Tuning a nanobody against the sulfur reduction protein DsrE

The target, DsrE from Acholeplasmataceae: MKVLFHIDEISKWSLLSANIKNILKENPSLSVSVVANAEAVDLFATQISLEKNVTYFVCNNALTSRKIDKTKLVSNIEITPSGVYKILLLQEEGYKYIKP

The starting nanobody: QVQLVESGGGLVQAGGSLRLSCAASGFSISAFPMGWYRQAPGKEREFVAAIDPSGDSTYYADSVKGRFTISRDNAKNTVYLQMNSLKPEDTAVYYCAVLLLYRATNILKPAYWGQGTQVTVSS

This is the structural model for those sequences.
């Protein structure tokens, strides 16, 4: 099973983290991805802790429009050209969409 | 919806004390640094105090150091500012803010603002 979490608000970070921990307790073999766009991309320029074995995609369009230096992001993330398009592609790959 | 609501402002004589509260709703403050800012009429909003997510580190503007104490209660989703030895120059609207600490600069920047509470210190 594959799940995709979408975050677009900074205030949702704690809820997102809790949801990921809870769903992995229910199914430890679950493939989990996160797509961040809009204001939430700012989080990845801060000292946040990423969940282990989770793939994080950060929208490049949002990073650019918010003037965030891509060389200063946390490690272990992937920059994707368009967050919305990445969400579409992941759903085509069989990911189930959850927005906390 | 995300809200920060300040309370505890009012009129106080110089030398007095006030305790401001900032209650957050719609999200948890536990992951974020939090801050207090103030704005006097005709002036720019200025930094007053900040506190890290755990409450272990606090930061103060020079003008309030030793007189003001920031604290937080994550279980109550609330941030406090204890203001002692108040002076007329402390008169301002006080704003609570959610902060982000950017890695590259180590600068705290406000992401979300409260509506503010008026503090007036009379001589």
């Amino acid at each position: 099973m594959k799940v995709l979490f979408h975050i677009d608000e900074i205030s949702k970070w704690s809820l997102l983290s809790a949801n990921i921990k809870n769903i992995l307790k229910e199914n430890p073999s679950l493939s989990v991805s996160v797509v961040a766009n809009a204001e939430a991309v700012d989080l990845f320029a801060t000292q946040i802790s990423l969940e282990k074995n989770v793939t994080y995609f950060v929208c490049n369009n949002a990073l650019t429009s918010r003037k965030i230096d891509k060389t200063k992001l946390v490690s272990n993330i992937e920059i994707t050209p368009s967050g919305v398009y990445k969400i579409l592609l992941l759903q085509e790959e069989g990911y189930k969409y959850i927005k906390p | 919806q995300v809200q920060l609501v300040e309370s505890g402002g009012g009129l106080v004589q110089a030398g007095g004390s006030l305790r401001l509260s900032c209650a957050a709703s719609g999200f948890s403050i536990s992951a974020f640094p939090m801050g207090w800012y103030r704005q006097a009429p005709g002036k720019e909003r200025e930094f007053v105090a900040a506190i890290d997510p755990s409450g272990d580190s606090t930061y103060y503007a020079d003008s309030v150091k030793g007189r003001f104490t920031i604290s937080r209660d994550n279980a109550k989703n609330t941030v406090y500012l204890q203001m002692n030895s108040l002076k007329p120059e402390d008169t301002a609207v006080y704003y609570c803010a959610v902060l982000l600490l950017y890695r590259a600069t180590n600068i705290l920047k406000p992401a979300y603002w409260g509506q503010g509470t008026q503090v007036t210190v009379s001589s």

The site combines helical target residues, including I10, S11, W13, E39, D42 and A45, with loop residues T46 to I48 and K72 to V74. The nanobody approaches it with CDR1 and CDR3. Numbering is sequential along each chain, not an antibody scheme. All structures and outcomes here are computed, and real binding may differ. Each variant is compared with its parent, the best design so far.

Problem. How does F27N/S28F/F32W, in CDR1, fare?

Solution. It comes out far behind in the prediction. In the parent, F27 rests on target S11, F32 rests on target I10, and S28 grazes target S14. The variant has no reliable pose, so lost packing and added bulk remain only possible causes.

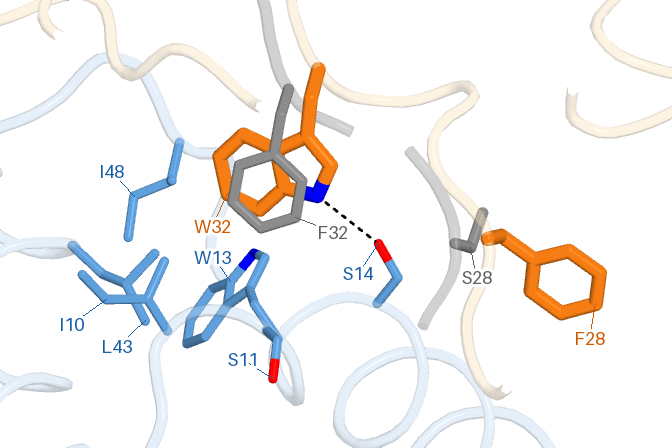
F32W and S28F with target I10, S11, W13 and S14; in close-ups, old side chains are gray, new ones orange and target residues blue. Dashes in these pictures mark polar contacts in a single prediction; the text follows the consensus of the predictions, so the two can differ.

Problem. What does A111V do in CDR3?

Solution. It is predicted to be helpful. Alanine hardly reaches target I10, whereas valine packs against it, probably burying more hydrophobic surface. Binder L100 also gains contact with target D42. This variant becomes the parent.

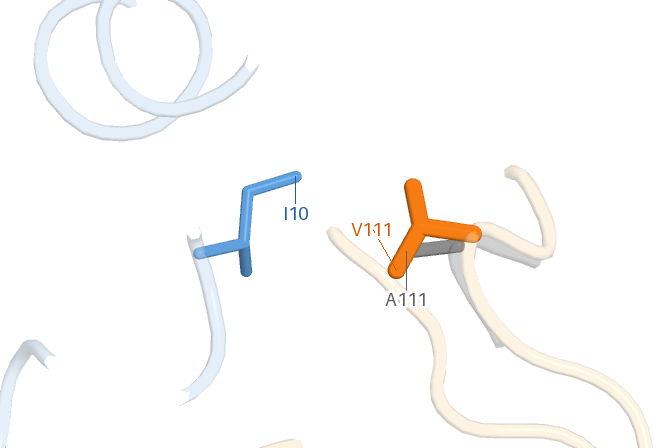
A111V beside target I10.

Problem. What follows from A31F/R103M, in CDR1 and CDR3?

Solution. The pair outperforms in silico and is carried forward. A31 only brushes target S14, but F31 lies against target W13 and I48, natural partners for an aromatic ring. M103 gives up arginine's hydrogen bonds to target Q47 and K72, keeps the backbone bond to A45, and packs against A45, T46, Q47 and L73. Either mutation could supply the gain.

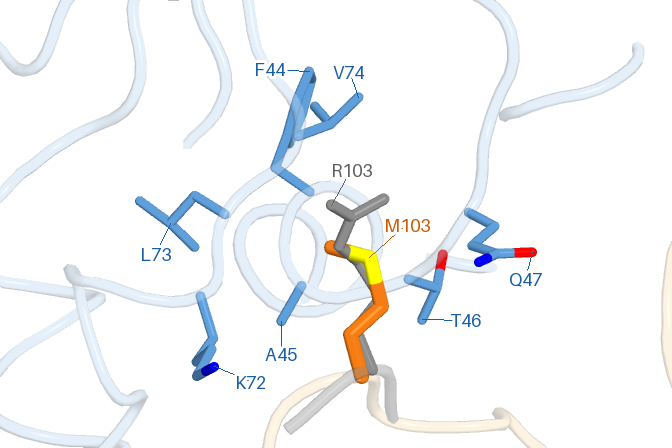
R103M with target A45, T46, Q47, K72, L73 and V74.

Problem. How does F31I/Y112T, in CDR1 and CDR3, compare?

Solution. It underperforms in silico. I31 retains target W13 but loses I48. Y112 hydrogen-bonds to target I10, S11 and E39, while the shorter threonine holds no lasting contact. Binder V2 now touches target S11, apparently too little compensation.

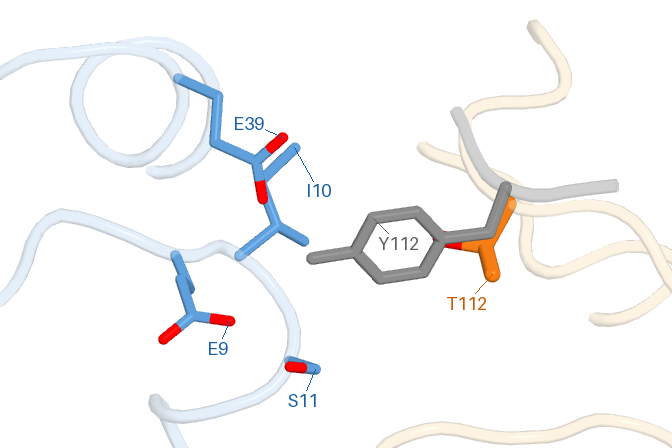
Y112T with target I10, S11 and E39.

Problem. What about F32W in CDR1 with L101F/Y112T in CDR3?

Solution. The combination is predicted to be very harmful. It enlarges F32 beside target I10, enlarges L101 at the fringe of target A45 and T46, and removes the tyrosine's hydrogen-bonding ring. No dependable pose emerges. Both F32W variants share this fate, though neither isolates that mutation.

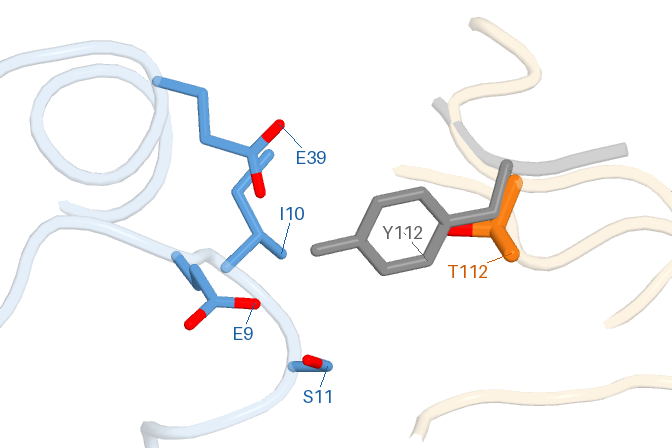
Y112T near target E9, I10, S11 and E39.

Problem. What is the effect of L100K in CDR3?

Solution. It is predicted to diminish binding sharply. L100 nestles among target I10, D42 and T46, and with lysine the model cannot place the nanobody convincingly. Despite the nearby aspartate, this spot seems to favor nonpolar packing over a charge.

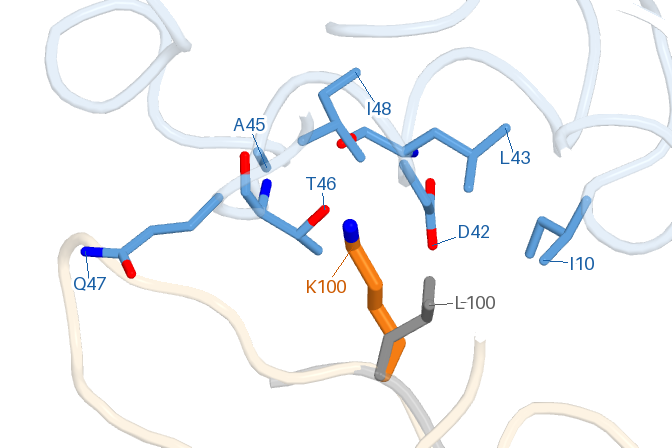
L100K laid onto the parent's pose, with target I10, D42 and T46.

Problem. How does F32N/L100F/Y102F, spanning CDR1 and CDR3, perform?

Solution. It falls far behind in the prediction. Two hydrophobic partners of target I10 change, one becoming polar and one bulkier, and Y102 loses the hydroxyl that can bond to target D42. The pose is uncertain, and the three effects cannot be separated.

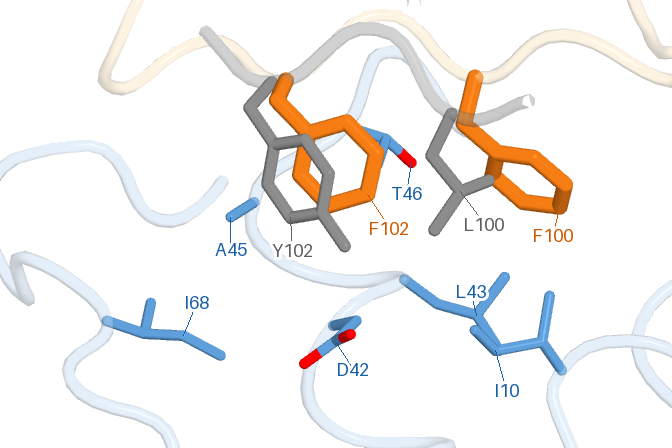
L100F and Y102F with target I10, D42, A45 and T46.

Problem. What happens with F31A in CDR1 and M103R/A104E in CDR3?

Solution. The variant underperforms badly in silico. Restoring A31 forfeits target W13 and I48, while R103 keeps the backbone bond to target A45. E104 touches target K72, as alanine does, but sits near target D69. Repulsion between these acids may add to the cost of undoing the earlier pair.

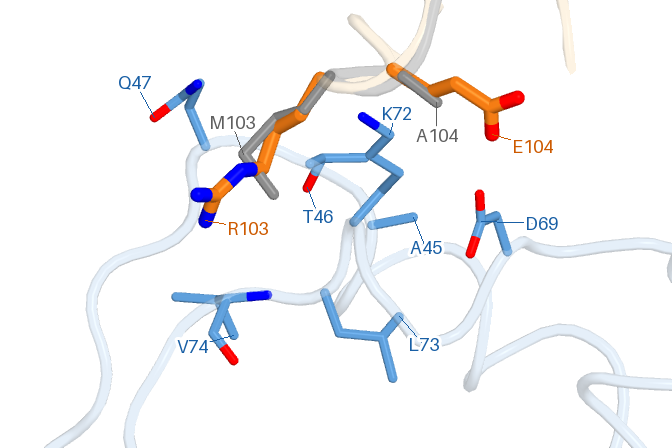
M103R and A104E with target A45, Q47, D69 and K72.

Problem. How does L100Y/Y112F, in CDR3, turn out?

Solution. It is predicted to be strongly harmful, and yields no trustworthy pose. Tyrosine may be too large for leucine's place by target I10, D42 and T46, while F112 lacks the hydroxyl for bonding around target S11 and E39.

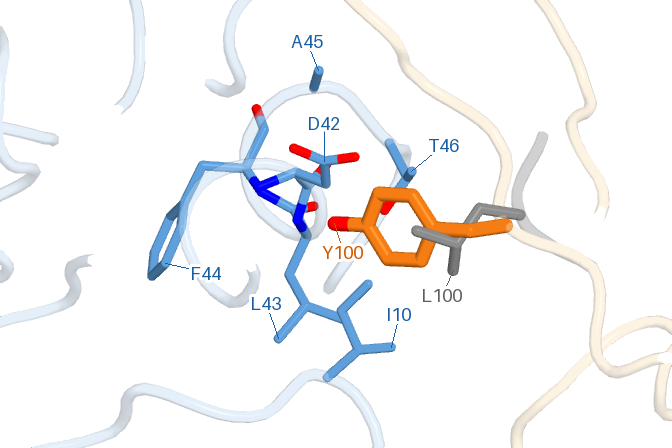
L100Y laid onto the parent's pose, with target I10, D42 and T46.

Problem. What does S57N do in CDR2?

Solution. It is predicted to be harmless, finishing about level. Neither side chain holds a contact with the target, which likely explains the indifference. The parent stays.

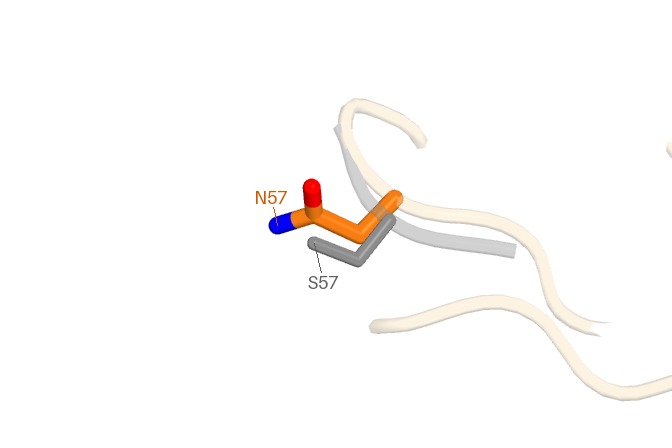
S57N, with no target residue close enough to draw.

Problem. How does L100M/Y112F, in CDR3, compare?

Solution. It comes out far behind in the prediction. M100 keeps leucine's contacts and adds target L43, but F112 loses the tyrosine's hold on target I10, S11 and E39. That suggests the missing hydroxyl matters, although methionine is not tested alone.

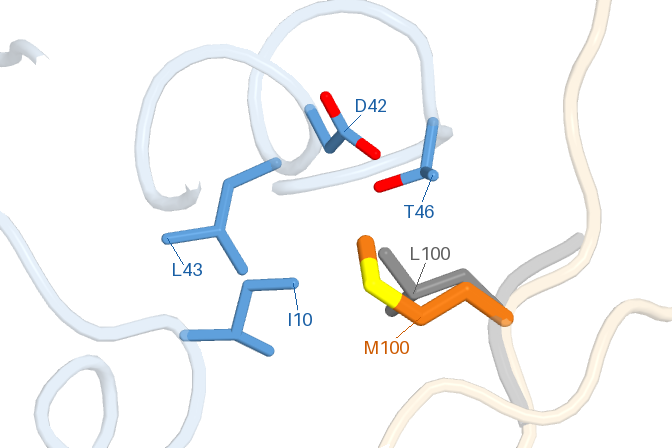
L100M with target I10, D42, L43 and T46.

Problem. What results from F32P/Y102P, in CDR1 and CDR3?

Solution. The prolines are predicted to diminish binding greatly. P32 loses target I10, and P102 loses target D42, merely skimming A45 and T46. Binder F31 picks up target L43, but two aromatic contacts are gone, and proline may also distort the loops.

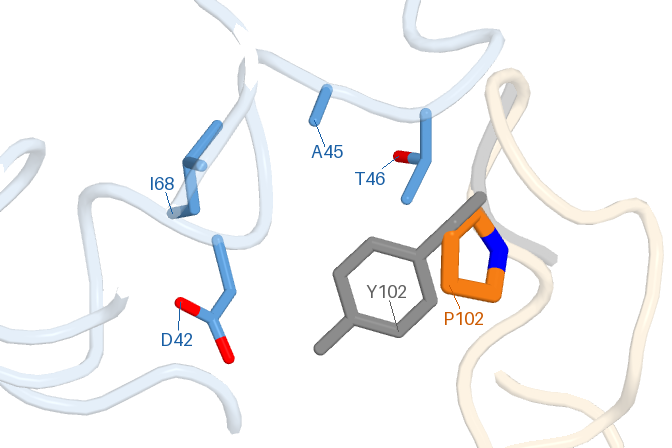
Y102P with target D42, A45 and T46.

Problem. What about S57N in CDR2 with L101R/I107E in CDR3?

Solution. This variant is predicted to boost binding and becomes the parent. The contacts do not explain why: positions 57 and 107 stay off the target, and R101, like leucine, only grazes target A45 and T46. Since S57N alone is neutral, one or both new charges may be responsible.

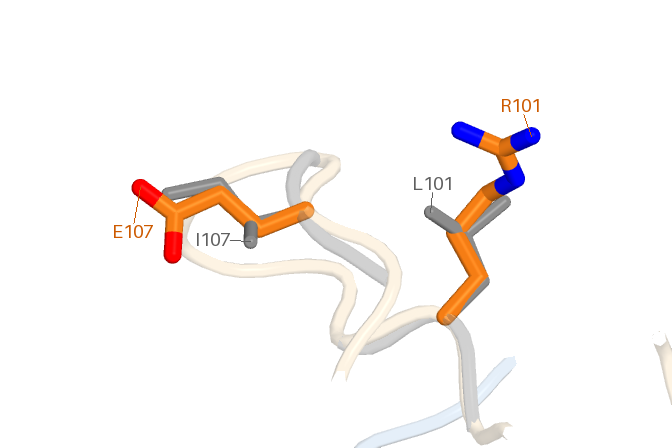
L101R and I107E, with no target residue close enough to draw.

Problem. How does F27L/F31Y in CDR1 fare with Y112D in CDR3?

Solution. It comes out behind in the prediction. L27 retains target S11, Y31 keeps target W13 while trading I48 for S14 and S17, and the backbone of binder S28 bonds to target S14. However, binder F32 leaves target S11, and D112 scarcely touches it. Losing the tyrosine's packing and hydrogen bonds plausibly outweighs the additions.

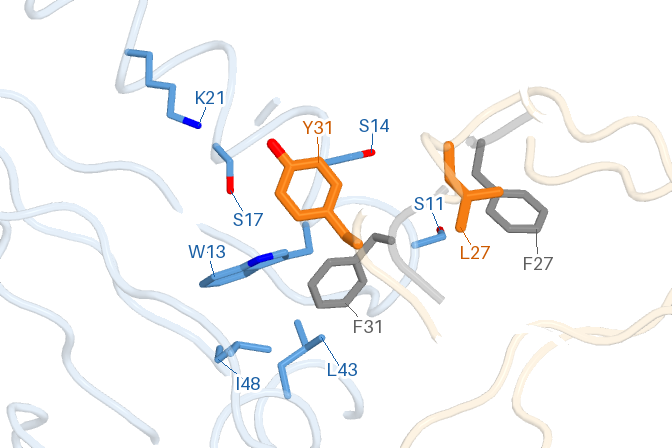
F31Y and F27L with target S11, W13, S14, S17 and I48.

Problem. What is the effect of Y102R in CDR3?

Solution. It underperforms by a wide margin in silico. Tyrosine hydrogen-bonds to target D42 and packs against D42 and A45. Arginine could in principle pair with the aspartate, yet only brushes A45. The ring's shape and placement seem to matter more than an opposite charge.

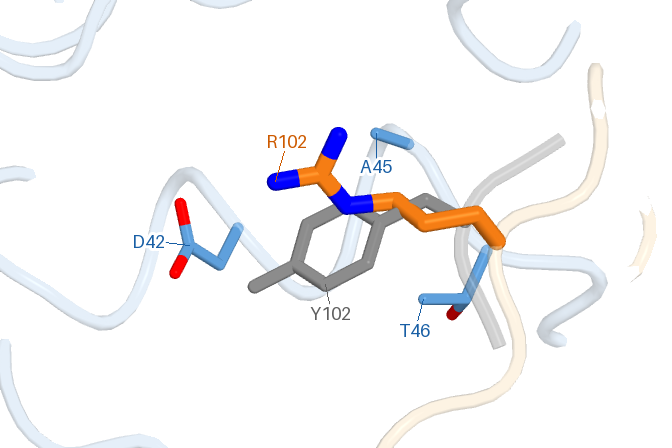
Y102R with target D42, A45 and T46.

Problem. What does V111I do in CDR3?

Solution. It is predicted to be harmful. Isoleucine still meets target I10, but neighboring binder Y112 stops packing against target E39. The extra carbon may nudge the tyrosine aside, making valine a better fit than either alanine or isoleucine.

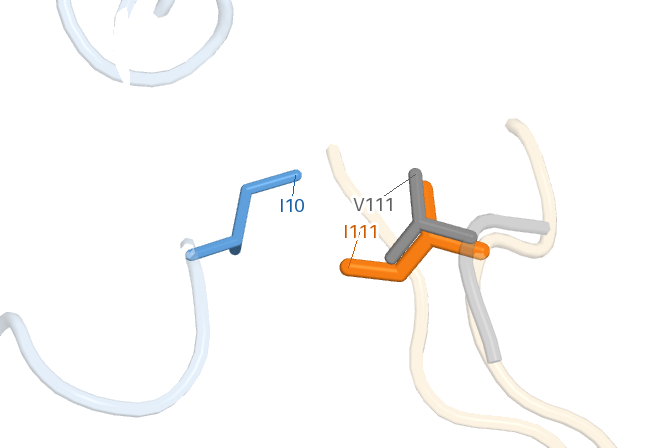
V111I beside target I10.

Problem. How does F27Y in CDR1 perform with A104Y/Y112K in CDR3?

Solution. The prediction puts it far behind. Y27 and Y104 keep their predecessors' contacts with target S11 and K72, respectively. K112 forms a salt bridge with target E39 but abandons I10 and S11. One ion pair probably cannot replace the tyrosine, though the other mutations may contribute.

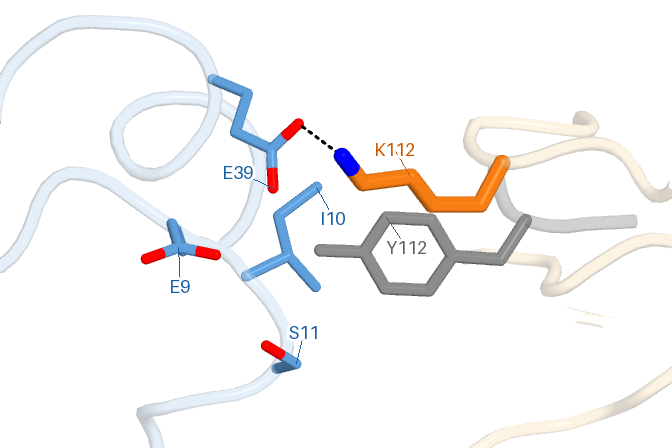
Y112K with target I10, S11 and E39.

The best design carries A31F/S57N/L101R/R103M/I107E/A111V and comes out far ahead of the start, with a confidently predicted interface.

Its sequence: QVQLVESGGGLVQAGGSLRLSCAASGFSISFFPMGWYRQAPGKEREFVAAIDPSGDNTYYADSVKGRFTISRDNAKNTVYLQMNSLKPEDTAVYYCAVLLRYMATNELKPVYWGQGTQVTVSS

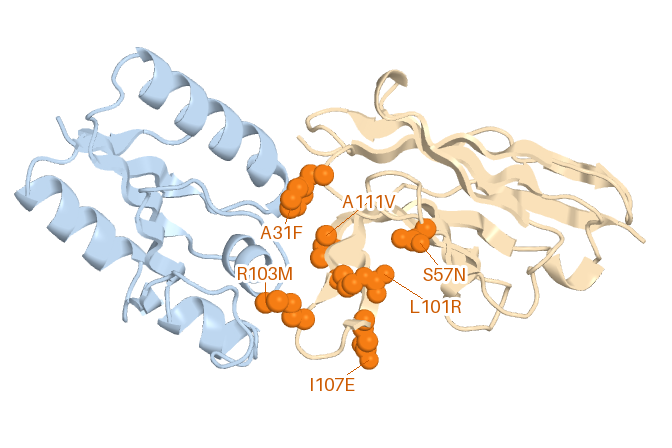
The final complex, with the target pale blue, the nanobody pale orange and side chains changed from the start as orange spheres.

Against this target, the predictions favor closely fitted hydrophobic side chains around I10, supplied by binder F32, L100 and V111. They favor tyrosines at binder positions 102 and 112, combining ring packing with hydrogen bonds to target D42 and to S11 and E39, respectively. Every variant replacing Y112 falls behind, although each carries other mutations.

Binder F27 covers target S11, and a small A104 suffices beside target K72. Binder F31 and M103 are favored as a pair, the first against target W13 and I48, the second along A45 to Q47, L73 and V74 with a backbone bond to A45.

The predictions argue against lysine at binder position 100, arginine at 102 and isoleucine at 111. More tentatively, they discourage replacing F32 or placing an acid near target D69. The charges that accompany a gain, binder R101 and E107, lie at the edge of the interface or away from it, so an acidic target residue is not by itself a reason to put a positive charge in the core.